# Side-chain swaps in a minibinder against a *Roseivirga pacifica* GIY-YIG nuclease family protein

Target, a GIY-YIG nuclease family protein from *Roseivirga pacifica*: MFFVYVLVSKVDLSTYVGFTSDLEARLKRHNAGETKSLRSKIPLVIAYYEAYRTQEMAIAREQELKKNRSAKERLFNRIFPNGPFV

Starting binder: QESNAELIRRILRYLMRRARSASGSEAERMQRAMKELRAILRRGRNDPALIERRLQEFARNREFAALFGVSPSIASLRALMAAQ

This is the structural model for those sequences.
Amino acid sequence: MFFVYVLVSKVDLSTYVGFTSDLEARLKRHNAGETKSLRSKIPLVIAYYEAYRTQEMAIAREQELKKNRSAKERLFNRIFPNGPFV
Amino acid sequence: QESNAELIRRILRYLMRRARSASGSEAERMQRAMKELRAILRRGRNDPALIERRLQEFARNREFAALFGVSPSIASLRALMAAQ
């Protein structure tokens, strides 16, 4: 399985969209500071994920959420009706 | 009493809720306010004095103060958030 996930920062409540084949391992690497752009936002938590059978499906979904404001807003309004929380 | 960092997070959630039904220049002002509040939290990580100083500056900024309709102070913002 391949996962598209949304992180929320416990520091500033900002969000981050990514994909992985291993959610736990990826979250640990993010919180270990391996992603430069997220270092000031640690600790991060997984607020949402979607599972896909193929890597291609997960990558297409990740790109949709990163590049298509309407798609991201539709998802975020559903999963964060009162804004991101921790 | 909750910390100023927690107050900022409460203000962020409040603005996020209001932004869902806002449009035009008000929505843009809310986005700028949220961007500034997030920057305060990141820059002031583990630095309560910096958070307090920056939040005082935020409260005194006329553009952002207009969003809340209260006196330009941390105490007024705290009271407003407590009423939500």
């Amino acid at each position: 399985m391949f996962f598209v996930y949304v992180l929320v920062s416990k520091v500033d409540l900002s969000t981050y969209v990514g994909f992985t084949s291993d959610l736990e391992a990826r979250l640990k690497r993010h919180n270990a500071g391996e992603t430069k752009s997220l270092r000031s936002k640690i600790p991060l938590v997984i607020a949402y994920y979607e599972a896909y059978r193929t890597q291609e499906m997960a990558i297409a979904r990740e790109q949709e959420l990163k590049k298509n404001r309407s798609a991201k807003e539709r998802l975020f309004n559903r999963i964060f009706p009162n804004g991101p929380f921790v | 009493q909750e910390s100023n960092a927690e107050l900022i997070r409460r203000i962020l959630r409040y603005l996020m809720r209001r932004a869902r039904s806002a449009s035009g220049s008000e929505a843009e002002r809310m986005q700028r306010a949220m961007k500034e509040l997030r920057a305060i939290l990141r820059r002031g990580r583990n630095d309560p004095a910096l958070i307090e100083r920056r939040l005082q500056e935020f409260a005194r900024n006329r553009e952002f103060a207009a969003l809340f309709g209260v006196s330009p102070s941390i105490a007024s913002l705290r009271a407003l958030m407590a009423a939500q």

Every binding outcome here was judged from the interface of a predicted structure, so structures and outcomes alike were computed rather than measured.

## Mutant 1: Arg9→Ala

There was reason to expect that Arg9→Ala weakened binding to the target. In the binder's first helix, Arg9 had hydrogen-bonded to the backbone of target Lys10 and Val11 and rested against target Leu13. With alanine, the binder could not be placed reliably, plausibly because a methyl group has neither the reach nor the hydrogen-bond donors of arginine. The starting design remained the template.

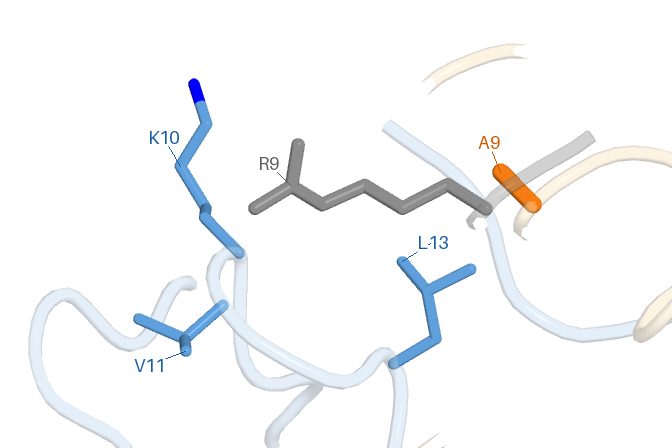
Binder Arg9→Ala, with the old side chain in gray, the new one in orange, and target Lys10, Val11 and Leu13 in blue. Only one of the repeated predictions is pictured each time, with dashes for its possible hydrogen bonds; the discussion ignores those that don't recur across predictions.

## Mutant 2: Ala66→Pro

The predicted interaction of the Ala66→Pro mutant kept about the strength of the template's. Neither residue at this position in the binder's fourth helix made lasting contact with the target, which may be why even a helix-disrupting proline was tolerated. The swap was not kept.

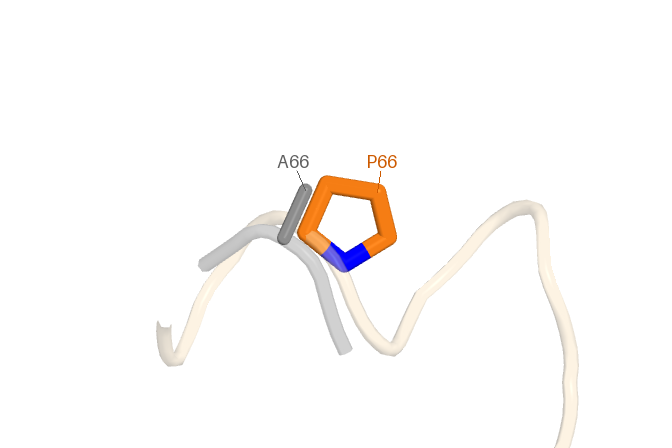
Binder Ala66→Pro, with no target residue near enough to be drawn.

## Mutant 3: Arg38→Gln

One would have expected the Arg38→Gln mutant to bind more tightly than the template. From the binder's second helix, both arginine and glutamine lay against target Asp12 and hydrogen-bonded to its backbone. A neutral amide can serve a backbone group without any positive charge, but the unchanged contacts did not explain the gain. This mutant became the template.

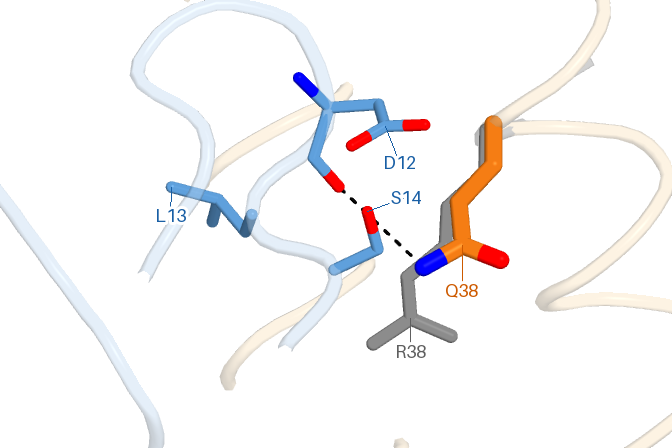
Binder Arg38→Gln beside target Asp12, Leu13 and Ser14.

## Mutant 4: Arg42→Ser

It seemed that Arg42→Ser left predicted affinity far lower. Binder Arg42, in the second helix, had formed a salt bridge with target Asp12 and stretched along target Asp12, Ser40 and Lys41. Serine only grazed target Val11, Asp12 and Ser40, and binder Arg20 also lost a hydrogen bond to target Asn77. A short, neutral side chain apparently could not replace arginine's charge and reach. The template stood.

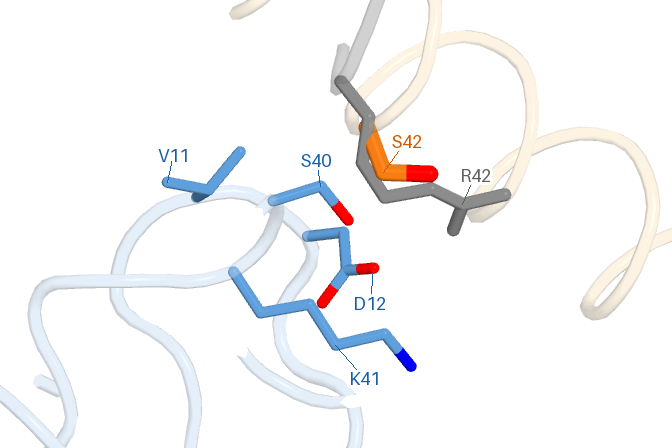
Binder Arg42→Ser with target Val11, Asp12, Ser40 and Lys41.

## Mutant 5: Leu41→Met

What Leu41→Met did to this binder was lower its computed affinity. Methionine sat against target Val11 and Asp12, as the second-helix leucine had, but binder Gln38 lost its hydrogen bond to the target Asp12 backbone. The longer side chain may have shifted how the helix met this target loop. Leucine stayed in the template.

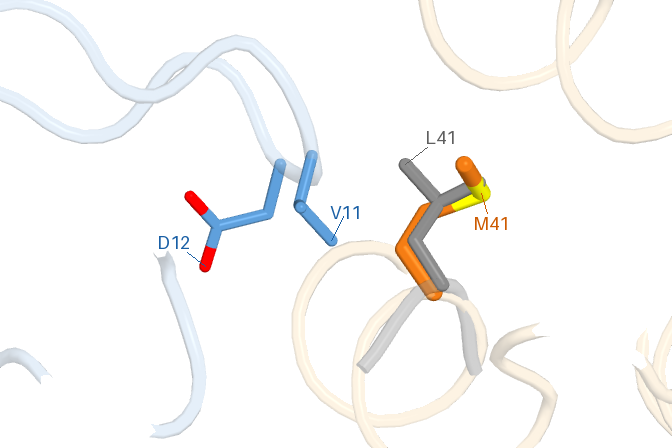
Binder Leu41→Met next to target Val11 and Asp12.

## Mutant 6: Arg42→Glu

There was reason to expect much weaker binding from Arg42→Glu. Binder Arg42 had paired with the carboxylate of target Asp12, whereas the glutamate mutant yielded no trustworthy complex. Bringing another negative charge to that aspartate probably turned attraction into repulsion. The swap was dropped.

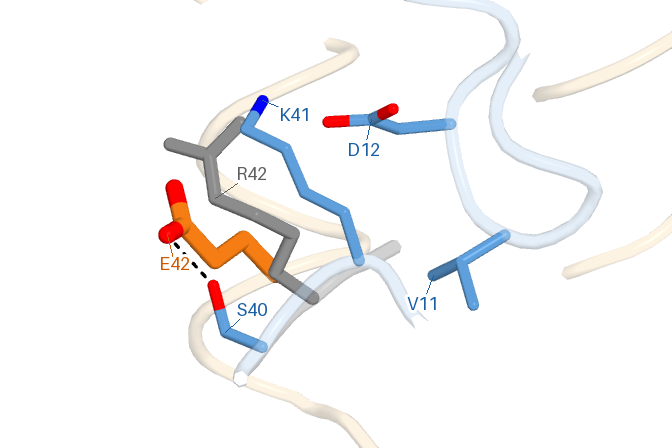
Binder Arg42→Glu with target Val11, Asp12, Ser40 and Lys41.

## Mutant 7: Leu12→Lys and Arg42→Glu

With Leu12→Lys and Arg42→Glu, the modelled interaction lost a great deal of strength against the template. Binder Leu12, in the first helix, had only brushed target Asp12 and Leu13, while binder Arg42 had supplied the salt bridge. The mutant's position on the target was uncertain. Lysine could in principle pair with an aspartate, but it did not rescue the charge reversal, and its own effect was not isolated. Neither swap was kept.

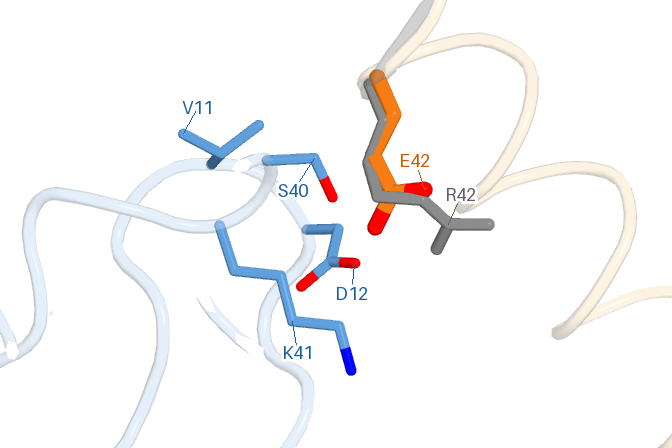
Binder Arg42→Glu near target Val11, Asp12, Ser40 and Lys41, with the mutant laid onto the earlier design's pose.

## Mutant 8: Gln38→His

One would have expected the Gln38→His mutant to bind far more weakly than the template. Binder Gln38 had touched target Asp12 and hydrogen-bonded to its backbone, but histidine gave no dependable arrangement of the two chains. Its rigid ring may have been unable to present a bonding group where flexible glutamine and arginine could. Glutamine was retained.

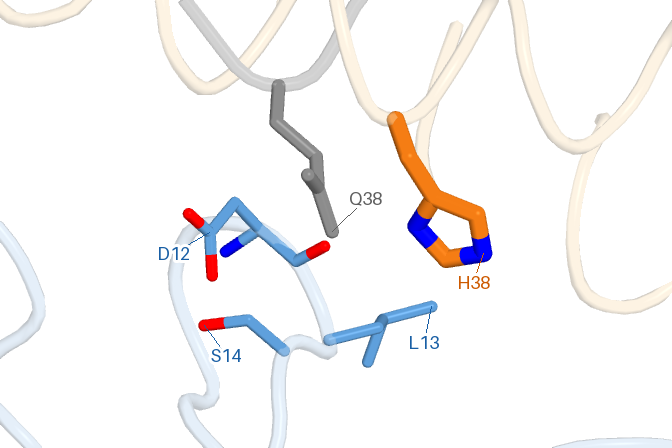
Binder Gln38→His beside target Asp12, Leu13 and Ser14.

## Mutant 9: Arg13→Phe and Met16→Glu

Together, Arg13→Phe and Met16→Glu appeared to leave predicted affinity much lower. In the binder's first helix, Arg13 had leaned on target Phe85 and Met16 on target Pro84. The mutant had no convincing fit. A carboxylate would be a poor partner for this nonpolar stretch, and a phenyl ring might crowd it, but the effects could not be separated. The template was unchanged.

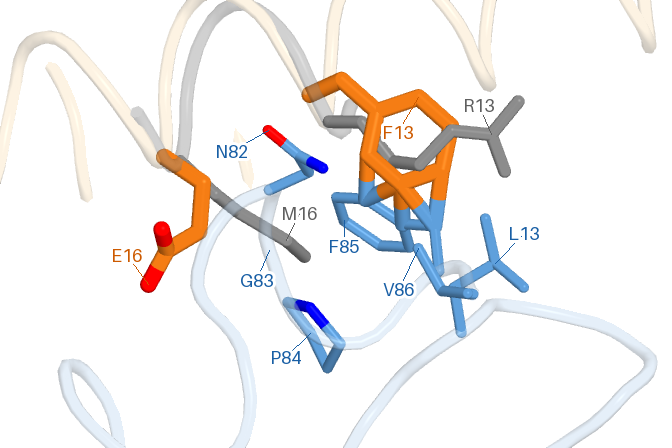
Binder Arg13→Phe and Met16→Glu with target Leu13 and Asn82 through Val86.

## Mutant 10: Arg45→Gly

The effect of Arg45→Gly was a steep fall in computed affinity. From a binder loop, Arg45 had hydrogen-bonded to the backbone of target Ile42. Glycine held no persistent contact, and binder Arg9 also came away from target Leu13. Losing this anchor, perhaps along with glycine's added flexibility, may have loosened the wider interface. The swap was discarded.

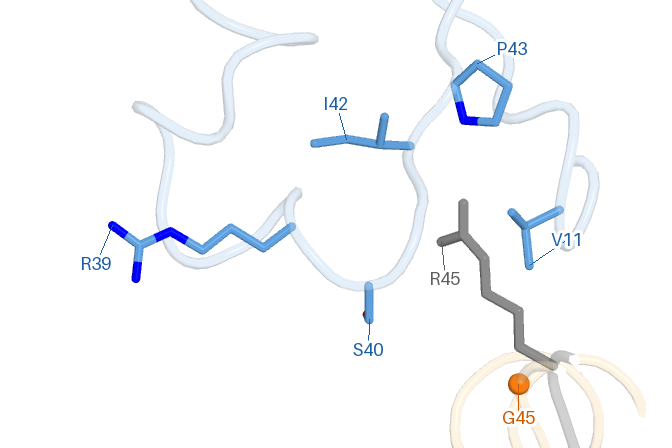
Binder Arg45→Gly with target Val11, Arg39, Ser40, Ile42 and Pro43.

## Mutant 11: Arg17→Met

There was reason to expect that Arg17→Met strengthened binding. Binder Arg17, in the first helix, had rested against target Asn82. Methionine kept that contact and also reached target Pro81, although binder Arg20 stopped packing against that proline. A flexible, nonpolar side chain plausibly suited the proline ring better than a charged one did. This mutant, carrying Met17 and Gln38, became the template.

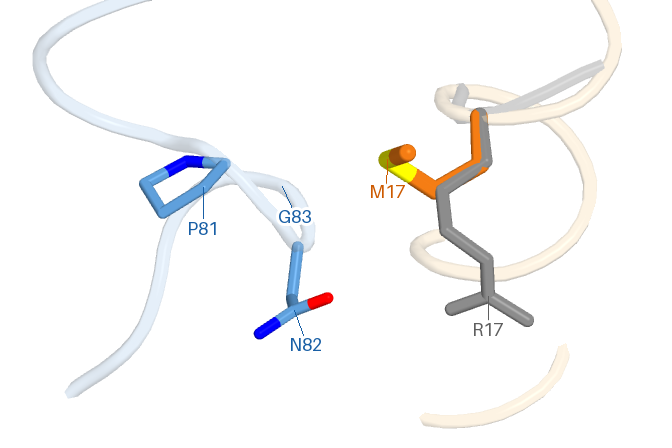
Binder Arg17→Met beside target Pro81, Asn82 and Gly83.

## Mutant 12: Arg13→Val and Leu41→Ala

With Arg13→Val and Leu41→Ala, the predicted interaction gained strength over the template. Binder Val13 kept arginine's contact with target Phe85 but not with target Leu13, and binder Ala41 still met target Val11 and Asp12. Elsewhere, binder Leu12 settled against target Asp12 and binder Met16 against target Leu13, while binder Arg9 lost its hydrogen bond to the target Lys10 backbone.

Smaller side chains may have let both helices sit closer to the target, though neither swap could be credited alone. Both entered the template.

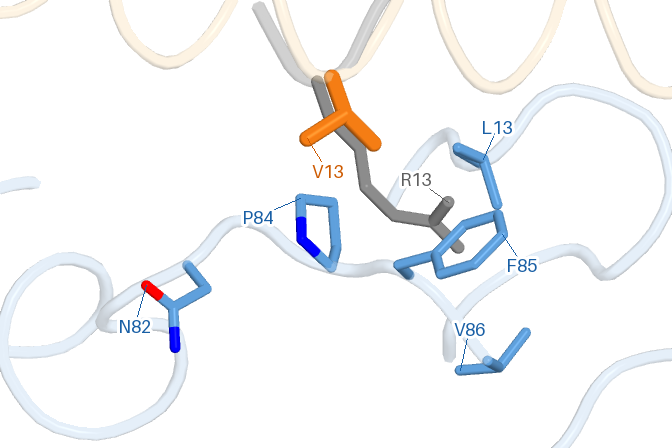
Binder Arg13→Val with target Leu13, Asn82, Pro84, Phe85 and Val86.

## Mutant 13: Leu12→Tyr and Arg45→Ile

One would have expected the mutant with Leu12→Tyr and Arg45→Ile to bind much more weakly than the template. Binder Leu12 had lain against target Asp12, and binder Arg45 had hydrogen-bonded to the backbone of target Ser40 and Ile42. No reliable complex emerged. An isoleucine side chain cannot donate hydrogen bonds and tyrosine adds bulk, so either swap could have contributed. Both were dropped.

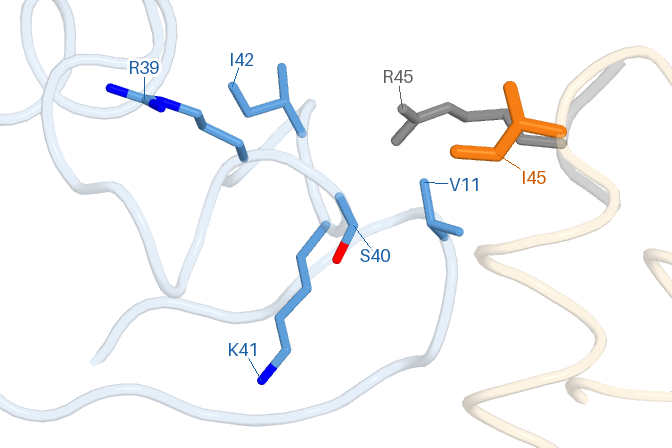
Binder Arg45→Ile near target Val11 and Arg39 through Ile42, with the mutant overlaid on the earlier design's pose.

## Mutant 14: Arg42→Ser

On the current template, Arg42→Ser seemed to leave predicted affinity lower. Serine touched target Ser40 but gave up arginine's contacts with target Asp12 and Lys41, including the salt bridge. Binder Gln38 also lost its hydrogen bond to the target Asp12 backbone. The penalty was milder than in mutant 4, perhaps because the revised interface offered more support elsewhere. Arginine stayed.

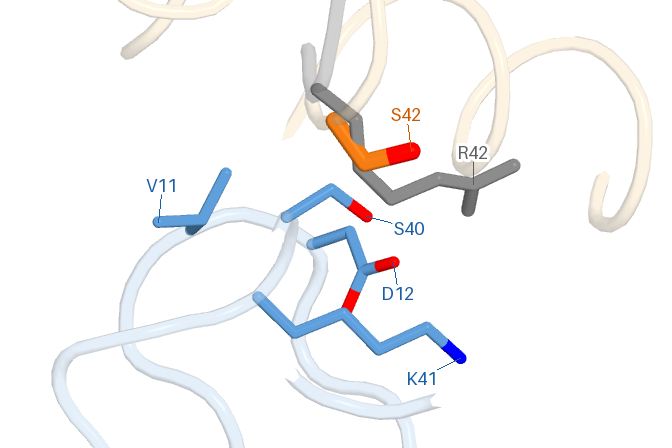
Binder Arg42→Ser beside target Val11, Asp12, Ser40 and Lys41.

## Mutant 15: Arg9→Tyr and Val13→Leu

What Arg9→Tyr and Val13→Leu did together was sharply lower computed affinity. Binder Arg9 had bonded to the target Val11 backbone and lain along target Leu13, while binder Val13 had met target Phe85. The mutant could not be positioned with confidence. Losing arginine was a plausible cause, given mutant 1, but the larger leucine could also have interfered. Neither swap was carried forward.

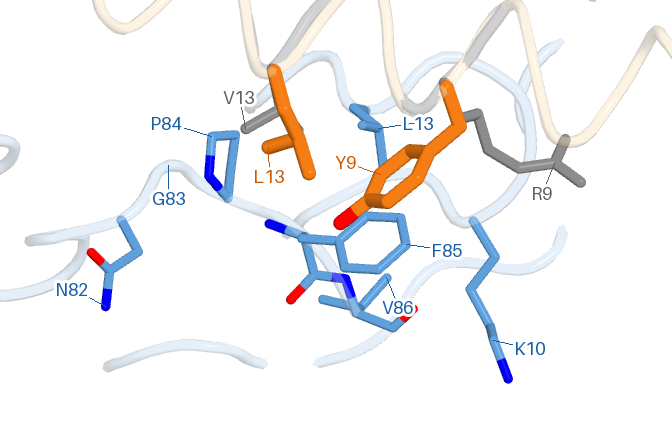
Binder Arg9→Tyr and Val13→Leu, laid onto the earlier design's pose, near target Lys10, Leu13 and Asn82 through Val86.

## Mutant 16: Arg20→Ala

There was reason to expect that Arg20→Ala made binding far weaker. From the binder's first helix, Arg20 had pressed against and hydrogen-bonded to Asn77 in a target helix, and had also bonded to the backbone of target Phe80 and Pro81 in the following loop. Alanine left the binding geometry unresolved, probably because it could supply none of this network. The template stood.

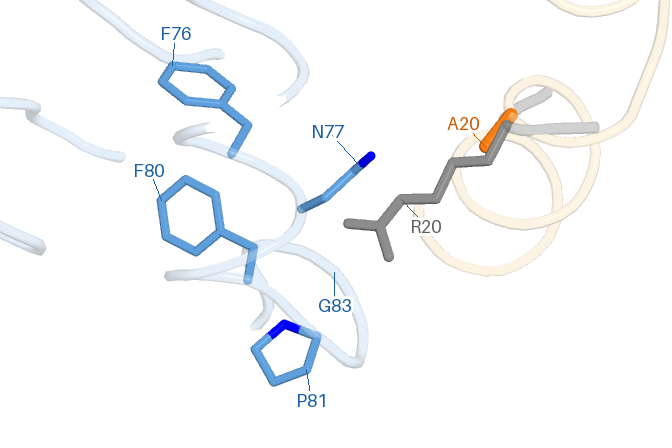
Binder Arg20→Ala, overlaid on the earlier design's pose, with target Phe76, Asn77, Phe80, Pro81 and Gly83.

## Mutant 17: Arg20→Lys

The modelled interaction of the Arg20→Lys mutant lost strength against the template. Lysine kept a hydrogen bond to target Asn77 but not the packing there or the bonds to the backbone of target Phe80 and Pro81. Binder Arg45 gained a bond to the target Arg39 backbone, while binder Met16 parted from target Leu13. Positive charge alone appeared insufficient, as arginine's broad guanidinium can bridge acceptors that lysine's compact amine may not span. Arginine was retained.

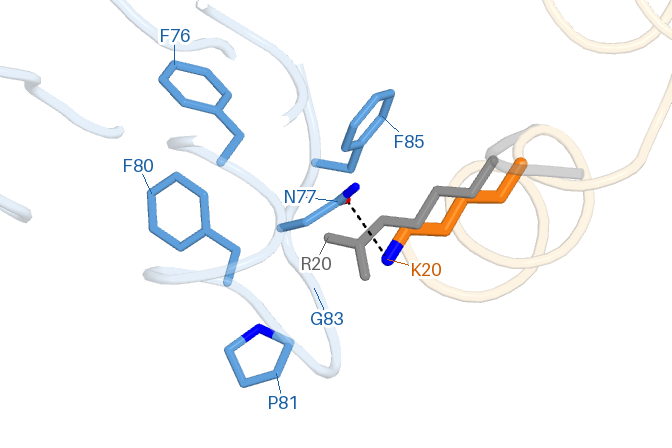
Binder Arg20→Lys with target Phe76, Asn77, Phe80, Pro81, Gly83 and Phe85.

## Mutant 18: Met17→Asn and Arg42→Val

One would have expected the mutant with Met17→Asn and Arg42→Val to bind far less tightly than the template. Binder Met17 had contacted target Asn82, and binder Arg42 had contacted target Asp12, Ser40 and Lys41. No credible placement was found. Valine's inability to form the salt bridge fitted the other results at binder position 42, although the shorter, polar asparagine may have added to the loss. Both swaps were discarded.

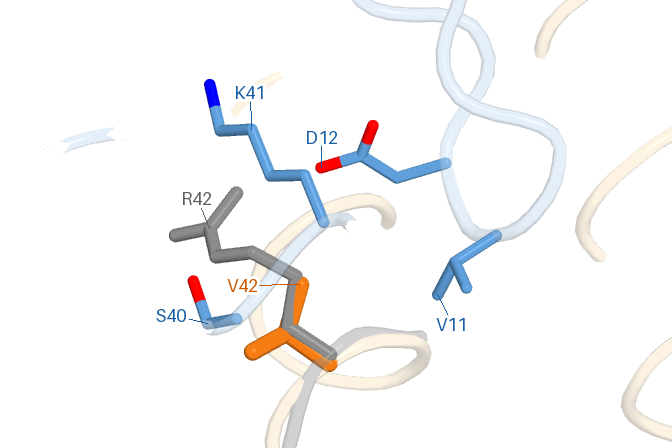
Binder Arg42→Val with target Val11, Asp12, Ser40 and Lys41.

## Mutant 19: Arg20→Tyr and Gln38→Asn

It seemed that Arg20→Tyr with Gln38→Asn left predicted affinity far lower. Binder Arg20 had hydrogen-bonded to target Asn77, Phe80 and Pro81, and binder Gln38 to target Asp12. How the mutant would sit on the target remained unclear. Tyrosine probably could not reproduce arginine's bonds, and asparagine may have been too short, but their shares were unknown. The template was unchanged.

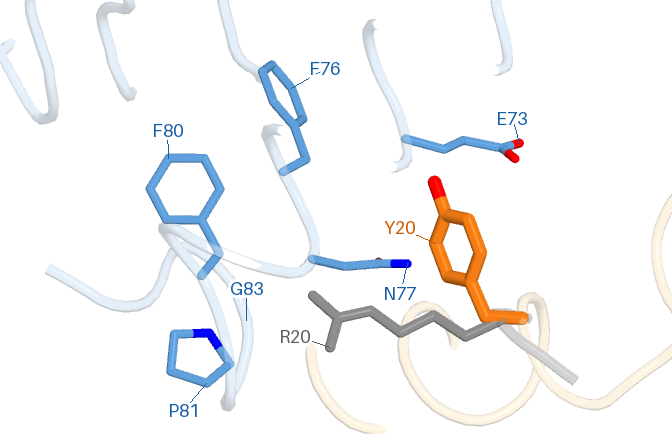
Binder Arg20→Tyr, laid onto the earlier design's pose, near target Glu73, Phe76, Asn77, Phe80, Pro81 and Gly83.

## The final design and what the target favored

The best design was mutant 12, which carried Arg13→Val, Arg17→Met, Arg38→Gln and Leu41→Ala. Its interface was confidently modelled, and its predicted binding was far stronger than that of the starting design.

Final binder: QESNAELIRRILVYLMMRARSASGSEAERMQRAMKELQAIARRGRNDPALIERRLQEFARNREFAALFGVSPSIASLRALMAAQ

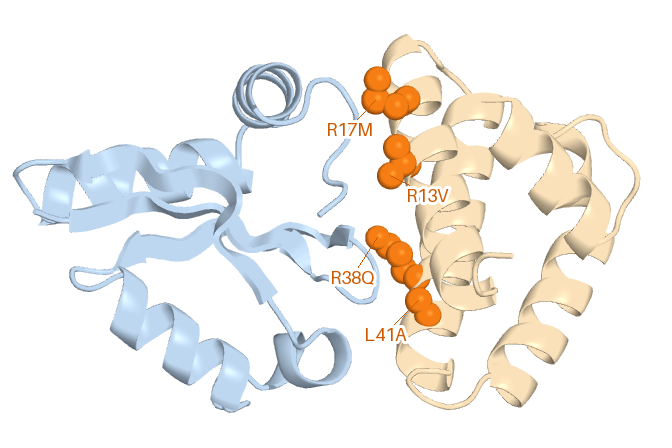
The whole final complex, with the target in pale blue, the binder in pale orange and the side chains that differ from the start as orange spheres.

The predictions favored arginine at binder positions 9, 20, 42 and 45, where it had specific polar partners. Binder Arg42 paired with target Asp12. The others bonded to target backbone: binder Arg9 at target Val11, binder Arg45 at target Ser40 and Ile42, and binder Arg20 at target Phe80 and Pro81, alongside its bond to target Asn77. At binder position 38, neutral glutamine was preferred to arginine or histidine for meeting the target Asp12 backbone.

Between these anchors, the predictions favored nonpolar side chains. Binder Val13, Met16 and Met17 lined the target loop from Asn82 to Phe85, with Met16 also reaching target Leu13, while binder Leu12 and Ala41 covered the target loop at Val11 and Asp12. Methionine at binder position 17 helped on its own, whereas the small residues at 13 and 41 were supported only as a pair.

The predictions argued against replacing any anchoring arginine, even with lysine at binder position 20, and against an acid at 42, histidine at 38 or methionine at 41. Aromatic rings at binder positions 9, 12, 13 and 20 and an acid at 16 appeared only in poorly faring double mutants, so the case against each was less certain.